# Substitutions in a minibinder against a DUF6916 protein

The target was a DUF6916 domain-containing protein from Gammaproteobacteria.

Target sequence: MPEKLSLAELTKEMFSDYLGETFRLHLDNGDKIDMTLEEVTASRSHPIKGKEPTRQPFSILFCGPPPVLPQRMYTFEQEKMGMIENRFIVPIGEDQKGVYYQAVFS

Starting binder sequence: MDEYIDELFRRMGIDGEISEENRRILRRDVRLFFEVLEEEEDEDMIYLIVKALMAYLEFLEKAGKIPLVISSDEDRDEFIDSLLEIVRRYRRRR

Modelled complex:
């Protein structure tokens, strides 16, 4: 039985297991759209001086169908990960494959 | 918050080059970024969100919605630093 994961439990490694998998983004009208997890990227290029983070911030990239959705807080889900609520998702690109969105996690 | 968004718009150089409708939409969208950033305490996370804001602005420019001129990687880095400065001042005053 899948259970909802808290935001504090999500890690880069968990999302990496689902590269290429389908996530479903919930719209306000009750519809869901399919998005593909394209990338999972650690965000820092070098160490933070004087600070030792216990968790590494990361970003994920989705590709979904047109038209471009507005940037806002969304809920999305994945069959095995469950519901991931209240994530800020931002359109950052578009090409012939689809529209690309970024979400950021710590 | 509005004065910090006004400063961001000024640094973007959009005062007379954006439709009133697109200006209103951009202000609404930027306000949401600031609200998200206000809740965040991790400096690495703040940096990531500011980079996401930069990517969003570039996307809007490519879509023809806002005038944004980024001529080089150095210009982009300077703009990101400017956004970070504004955001950090906003967060410290709250």
């Amino acid at each position: 039985m899948p259970e909802k994961l808290s935001l504090a439990e999500l890690t880069k490694e968990m999302f990496s297991d689902y590269l290429g998998e389908t996530f479903r983004l919930h719209l306000d009208n009750g519809d869901k759209i399919d998005m593909t997890l394209e990338e999972v990227t650690a965000s820092r290029s070098h160490p933070i001086k004087g600070k030792e983070p216990t968790r590494q911030p990361f970003s994920i990239l989705f590709c979904g169908p047109p038209p471009v959705l507005p940037q806002r807080m969304y809920t999305f889900e994945q069959e095995k990960m469950g519901m991931i609520e209240n994530r800020f998702i931002v359109p950052i690109g578009e090409d012939q494959k689809g529209v690309y969105y970024q979400a950021v996690f710590s | 918050m509005d004065e910090y968004i006004d400063e961001l718009f000024r640094r973007m150089g959009i005062d007379g080059e954006i439709s009133e409708e697109n200006r209103r939409i951009l202000r609404r969208d930027v306000r949401l970024f600031f609200e998200v950033l206000e809740e965040e305490e991790d400096e690495d996370m703040i940096y990531l969100i500011v980079k996401a804001l930069m990517a969003y602005l570039e996307f809007l420019e490519k879509a023809g919605k806002i005038p944004l001129v980024i001529s080089s990687d150095e210009d982009r880095d300077e703009f990101i630093d400017s956004l970070l400065e504004i955001v950090r001042r906003y967060r410290r005053r709250r």

All structures and binding effects described here were computed, not measured.

## Design 1

Binder helix 3 took three substitutions: Leu48 to Met, Ala55 to Met and Tyr56 to Asp. Leu48 had rested against the target's Ser43, Pro57, Phe58 and Val104, Ala55 against Ile92, and Tyr56 against Gln71, Val90 and Pro91.

The predicted effect on binding was strongly unfavorable, and the starting binder remained the baseline. No reliable complex emerged. Replacing a ring with a short carboxylate beside Val90 and Pro91 may have been costly, but the substitutions cannot be separated.

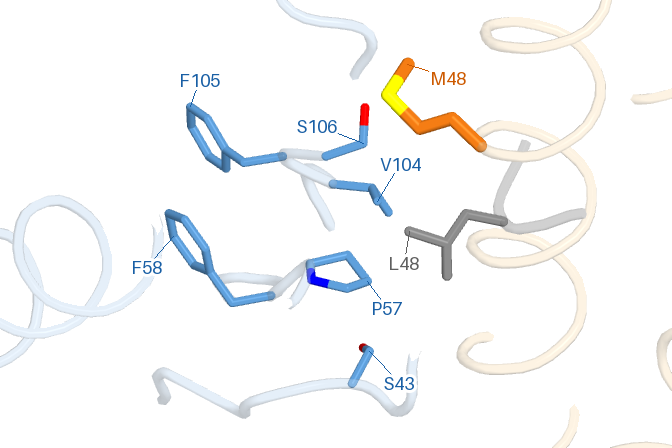
Leu48 to Met near target Pro57, Phe58 and Val104, with the old side chain gray, the new one orange and target residues blue. The close-ups each come from a single predicted structure, whose polar contacts are dashed; the description keeps to bonds found in a majority of the models.

## Design 2

Leu32 went to Thr, Asp44 to Trp and Phe59 to Thr. On the target, Leu32 had touched Gln71, Arg72 and Phe88, Asp44 had touched Pro57, and Phe59 had covered Val68, Pro91, Ile92 and Gly93.

This binder was predicted to be far looser than the baseline and could not be placed with confidence. Threonine was probably too small to cover Phe59's largely nonpolar patch.

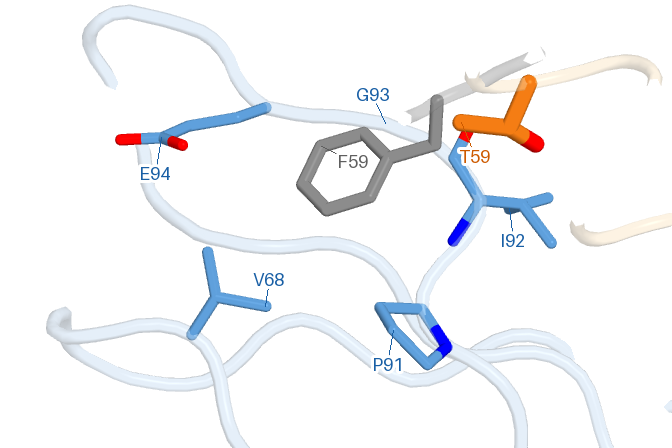
Phe59 to Thr beside target Val68, Pro91 and Ile92.

## Design 3

Leu48 went to Met, Ala52 to Gln and Lys65 to Leu. Leu48 lay on the target's Ser43, Pro57, Phe58 and Val104, Ala52 only grazed Val90 and Gln102, and Lys65, in a binder loop, had no lasting contact.

The computed consequence was strengthened binding, and this became the baseline. Met48 added the target's Ser59 to its contacts, while Leu65 stayed off the interface. Gln52 lay against target Val90 and hydrogen-bonded to both backbone and side chain of Gln102. Its amide plausibly filled space that alanine had left empty, though it was not tested alone.

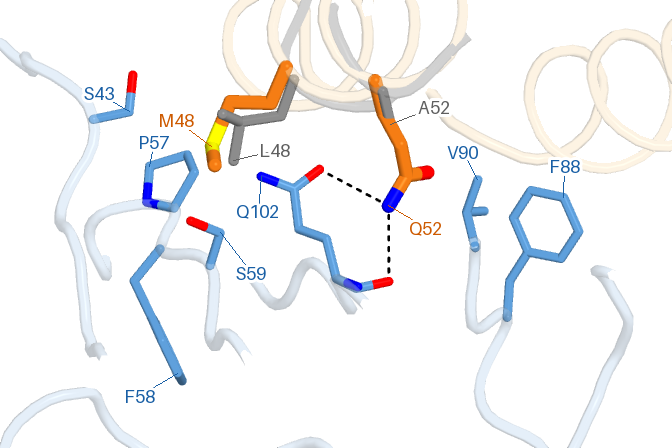
Leu48 to Met and Ala52 to Gln, with target Phe58, Ser59, Val90 and Gln102.

## Design 4

Met48 went to Pro, Gln52 to Glu and Ala55 to Leu. These residues had met the target around Phe58, Gln102 and Ile92, respectively.

The modelled effect was severely unfavorable, with no dependable pose. Proline tends to disrupt a helix, and glutamate lacks glutamine's side-chain hydrogen-bond donor, so either could have contributed.

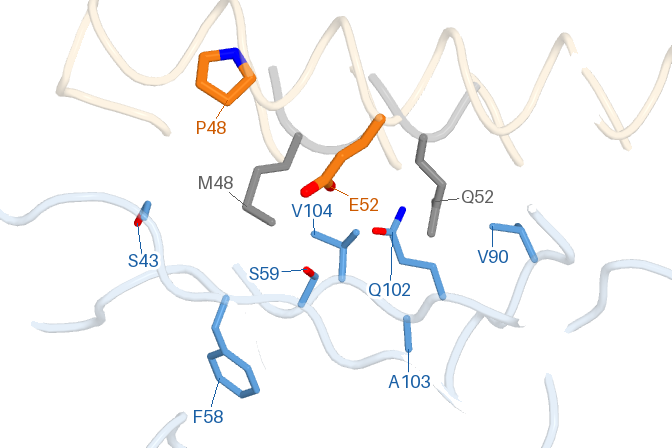
Gln52 to Glu and Met48 to Pro near target Phe58, Val90 and Gln102.

## Design 5

Phe33 went to His, Met48 to Ala and Phe59 to Ile. Phe33, on helix 2, had leaned on the target's Gln71, Phe88 and Val90, Met48 on the Phe58 region, and Phe59 on the Pro91 patch.

Binding was expected to be much looser than the baseline's, and the binder found no convincing position. Shrinking both 48 and 59 may have stripped too much nonpolar surface from helix 3.

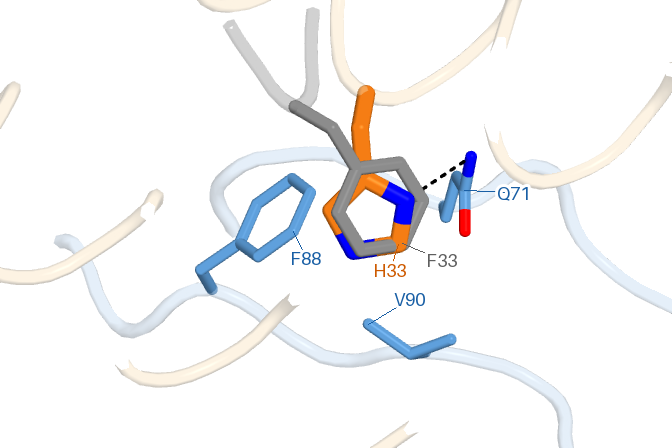
Phe33 to His among target Gln71, Phe88 and Val90.

## Design 6

Asp29 went to Asn, Met48 back to Leu and Phe59 to Gln. Asp29's backbone had hydrogen-bonded to the target's Gln71, while the other two sat by target Phe58 and Pro91.

The predicted consequence was greatly weakened binding, without a trustworthy pose. Leucine had been accommodated at 48 originally, so suspicion fell more on the polar replacement for Phe59.

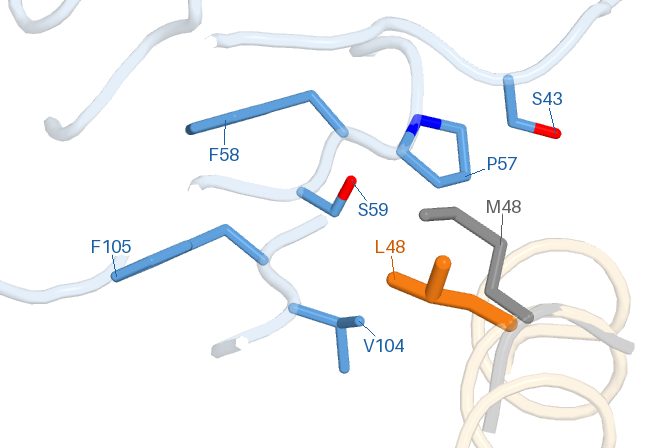
Met48 to Leu near target Pro57, Phe58 and Ser59, with the variant laid onto the earlier design's pose.

## Design 7

The only substitution was Ala55 to Asp, where the binder touched the target's Ile92.

The computed effect was essentially null, and the baseline stood. Asp55 kept that contact. Tolerance of a charge suggested that this position was partly exposed to solvent.

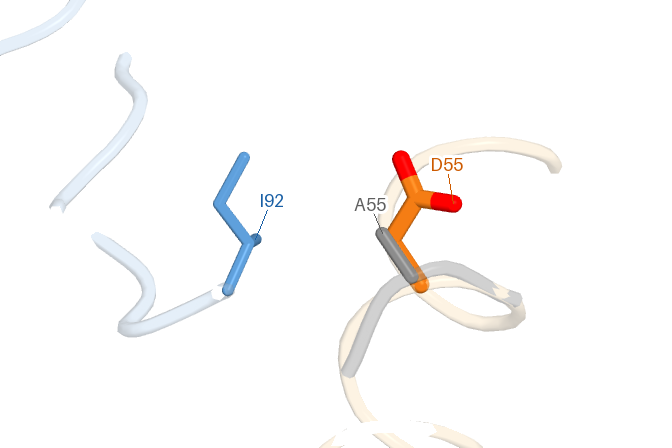
Ala55 to Asp next to target Ile92.

## Design 8

Phe33 went to Trp, and Asp73 and Asp75 each to Glu. Phe33 had contacted the target's Gln71, Phe88 and Val90; the aspartates, on binder helix 4, had no persistent target partner.

The binder was predicted to be far looser than the baseline. Trp33 touched the same residues and the glutamates gained no steady contact, so the contacts did not explain the loss. The larger ring may have fitted poorly.

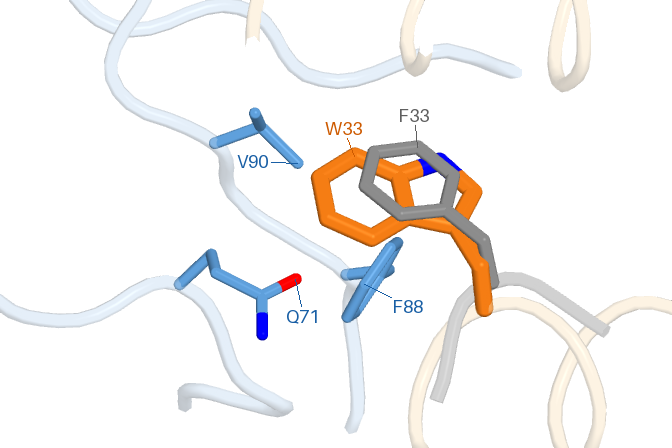
Phe33 to Trp against target Gln71, Phe88 and Val90.

## Design 9

Asp29 went to Glu, Phe33 to Arg and Phe59 to Gln. The first two had met the target's Gln71, with Phe33 also on Phe88 and Val90, and Phe59 had covered the Pro91 patch.

The modelled consequence was sharply weakened binding, and no credible complex formed. Two aromatic rings had given way to polar groups, which probably suited those nonpolar surfaces badly.

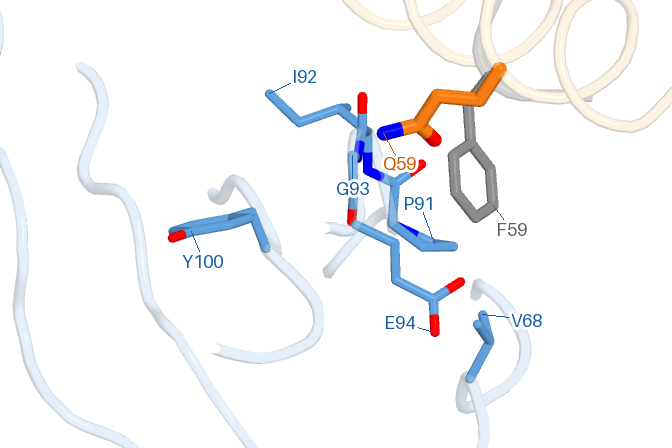
Phe59 to Gln near target Val68, Pro91 and Ile92, with the variant superposed on the earlier design's pose.

## Design 10

Met45, early in helix 3, went to Leu. It had reached the target's Pro57, Val104, Phe105 and Ser106.

The predicted effect was unfavorable, and the baseline was kept. Leu45 retained target Pro57 and Ser106 but lost Val104 and Phe105. The likely cost was giving up that packing with nothing gained in exchange.

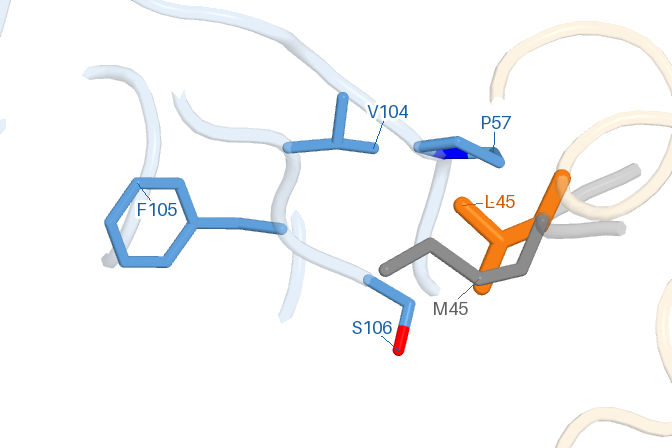
Met45 to Leu near target Pro57, Val104, Phe105 and Ser106.

## Design 11

Ile49, on helix 3, went to Tyr. It had rested on the target's Val104.

This binder was predicted to be tighter and became the baseline. Tyr49 lay against target Phe88 instead, while binder Met48 lost touch with target Ser59. The gain belonged to the tyrosine, probably because its longer, aromatic side chain reached surface that isoleucine could not.

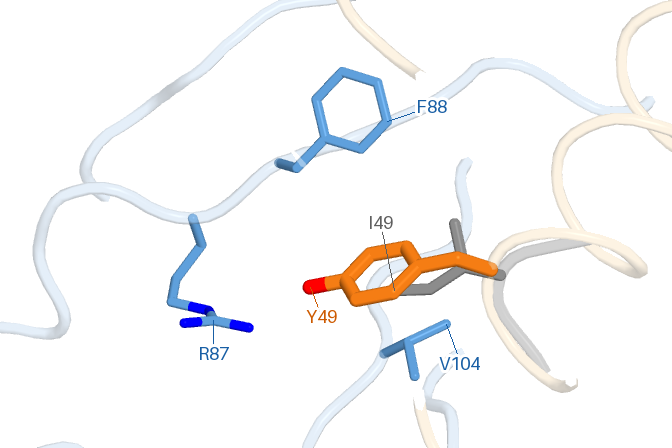
Ile49 to Tyr with target Arg87, Phe88 and Val104.

## Design 12

Asp29 went to Glu, Met45 to Gln and Tyr56 to Arg. Asp29 had bonded to the target's Gln71, Met45 had touched Pro57 and Val104 through Ser106, and Tyr56 had lain on Gln71, Val90 and Pro91.

The computed consequence was much weakened binding, despite new hydrogen bonds: Glu29 to target Gln71, Gln45 to Val104 and Ser106, and Arg56 to the Pro91 backbone. Meanwhile, binder Leu32 lost target Phe88, and binder Phe59 traded target Val68 for Glu94. The polar contacts apparently did not repay the disturbed packing and the loss of Tyr56's ring.

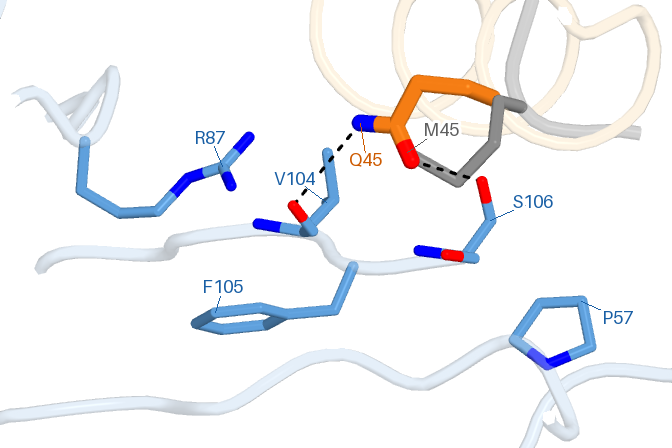
Met45 to Gln beside target Val104, Phe105 and Ser106.

## Design 13

Leu32 went to Gln, Phe33 to His and Met45 to Ala. Leu32 had touched the target's Arg72 and Phe88, Phe33 had touched Gln71, Phe88 and Val90, and Met45 had spanned Pro57 and Val104 through Ser106.

The predicted effect was favorable, giving a new baseline. Gln32 and His33 both hydrogen-bonded to target Gln71 while staying against Phe88, and Ala45 kept only Pro57. Binder Glu40 now bonded to target Ser106 and binder Tyr49 to the Val104 backbone, while binder Met48 exchanged target Val104 for Ser59.

These bonds may have supplied the compensation that Leu45 lacked, though no substitution could be credited alone. His33's presence here also suggested that design 5 had suffered mainly from its other changes.

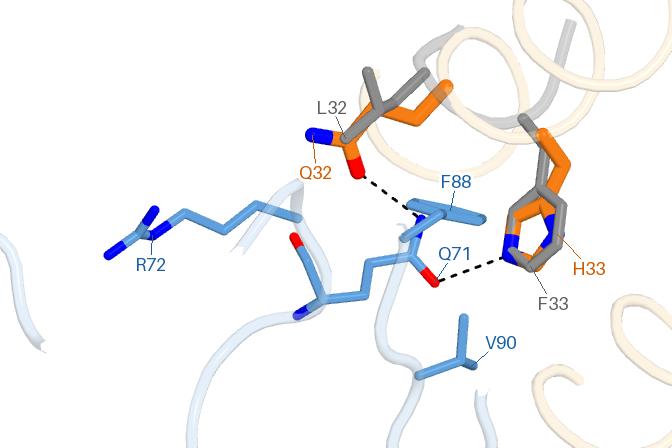
Phe33 to His and Leu32 to Gln around target Gln71 and Phe88.

## Design 14

His33 went to Val, Gln52 to Ser and Phe59 to Thr. The first two had hydrogen-bonded to the target's Gln71 and Gln102, respectively, and Phe59 had covered the Pro91 patch.

The binder was expected to be far looser than the baseline, and its placement was uncertain. All three side chains were shorter, probably sacrificing both hydrogen bonds and packing.

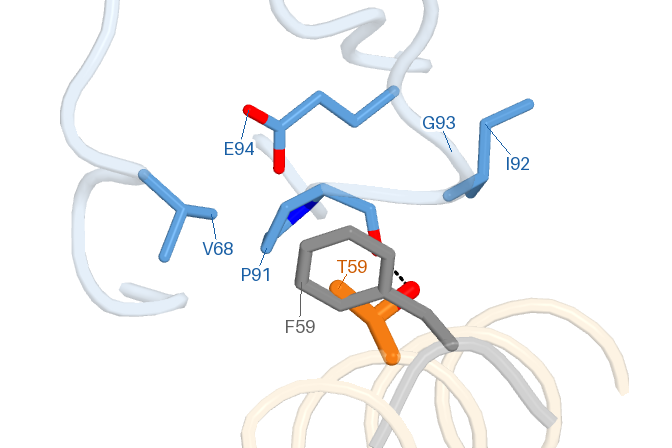
Phe59 to Thr facing target Val68, Pro91 and Ile92.

## Design 15

Val36 went to Ile, Glu58 to Ile and Glu78 to Arg. Val36, on helix 2, had touched the target's Phe88; neither glutamate had a steady partner there.

The modelled consequence was preserved binding, and the baseline was retained. Ile36 additionally reached target Met73, without evident benefit, and the other two stayed clear of the interface.

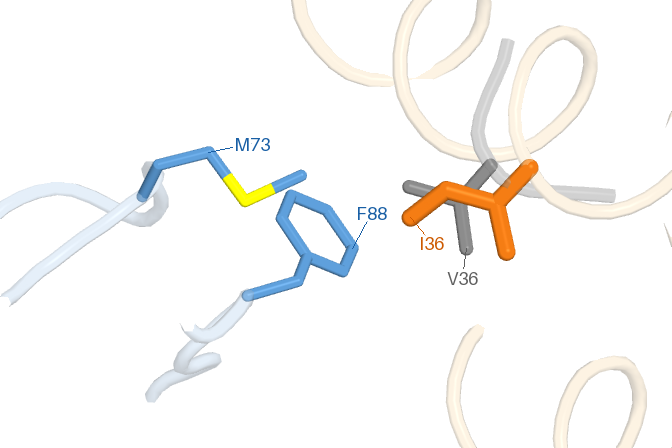
Val36 to Ile near target Met73 and Phe88.

## Design 16

Ala45 went to Lys, Tyr49 to Arg and Phe59 to Tyr. Ala45 had touched the target's Pro57, Tyr49 had bonded to the Val104 backbone, and Phe59 had sat on the Pro91 patch.

The predicted effect was unfavorable. Lys45 hydrogen-bonded to the target's Ser106 backbone, and Tyr59 kept its packing while bonding to target Glu94. Arg49, however, lost the backbone bond and approached target Arg87, so repulsion between like charges was a plausible contributor.

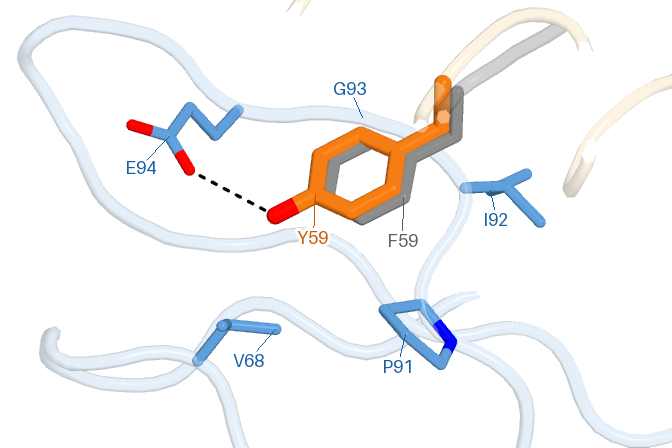
Phe59 to Tyr with target Pro91, Ile92 and Glu94.

## Design 17

Tyr4 and Met12 each went to Phe, and Val36 to Ile. The first two, on binder helix 1, had no regular target contact, while Val36 met the target's Phe88.

The binder was predicted to be on par with the baseline, which stayed. Ile36 again reached target Met73, and neither phenylalanine joined the interface.

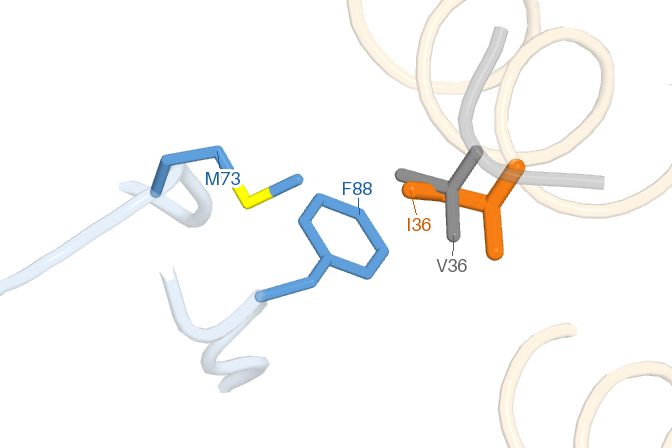
Val36 to Ile beside target Met73 and Phe88.

## Design 18

Asp29 went to Gly, Gln32 to Met and Phe59 to Trp. Asp29 and Gln32 had both hydrogen-bonded to the target's Gln71, and Phe59 had covered Val68 and Pro91 through Gly93.

The computed consequence was greatly weakened binding. Gly29 kept only its backbone bond, and Met32 touched target Gln71 without bonding. Trp59 held the same partners, but binder Tyr56 left target Pro91 and bonded to Gln71. Glycine may have destabilized helix 2, or tryptophan crowded its neighbor.

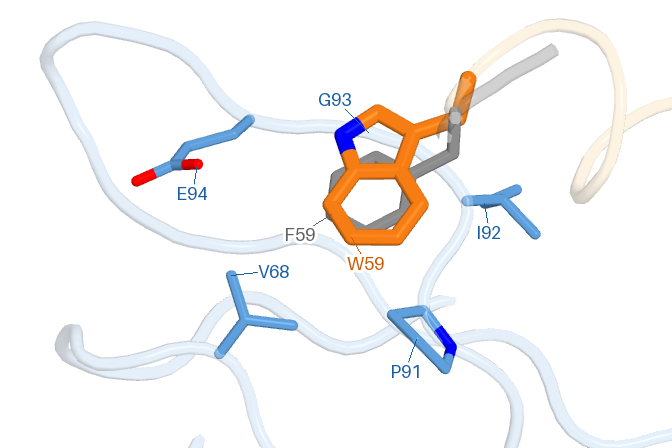
Phe59 to Trp over target Val68, Pro91, Ile92 and Gly93.

## Design 19

Val36, resting on the target's Phe88, went to Ile with no other substitution.

The predicted effect was null, leaving the baseline unchanged. Ile36 once more added target Met73, so that extra contact seemed to be worth little.

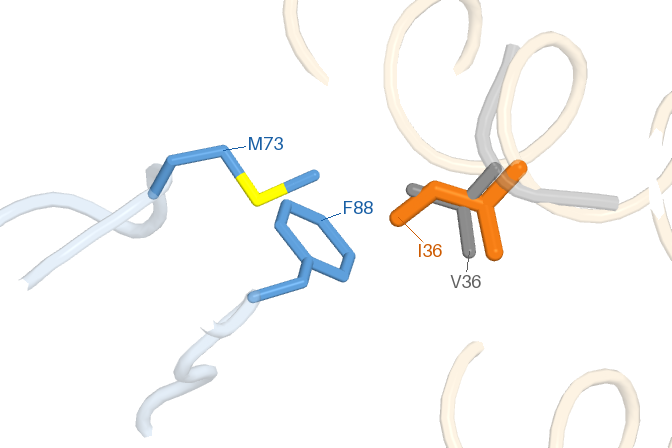
Val36 to Ile alongside target Met73 and Phe88.

## What the target favors

The best binder was design 13, which carried Gln32, His33, Ala45, Met48, Tyr49, Gln52 and Leu65. It had a confidently modelled interface and was predicted to bind far better than the starting binder.

Final binder sequence: MDEYIDELFRRMGIDGEISEENRRILRRDVRQHFEVLEEEEDEDAIYMYVKQLMAYLEFLEKAGLIPLVISSDEDRDEFIDSLLEIVRRYRRRR

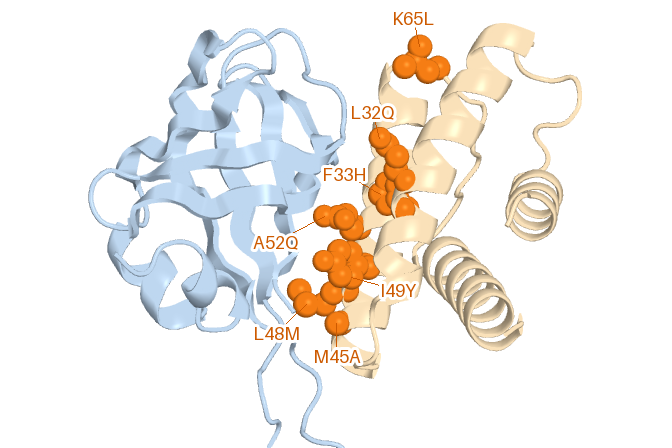
The final complex, with the target pale blue, the binder pale orange and side chains that differ from the start as orange spheres.

On binder helix 3, the predictions favored Phe59 over the target's Val68, Pro91 and Ile92, and Tyr56 over Val90 and Pro91. Every design replacing either fared worse, though always with other substitutions present. They also favored a flexible nonpolar side chain at 48 near target Phe58, an amide at 52 reaching Gln102, and tyrosine at 49 near Phe88 and Val104.

On helix 2, the favored arrangement was Asp29, Gln32 and His33 hydrogen-bonding to target Gln71, with the latter two still against Phe88. Valine and isoleucine served equally at binder position 36, and 55 tolerated aspartate. Alanine sufficed at 45 when neighboring residues bonded to target Val104 and Ser106.

The predictions argued, mostly from combined substitutions, against proline within helix 3, tryptophan at 33, a positive charge near target Arg87, and giving up aromatic packing at 56 or 59 for extra polar contacts.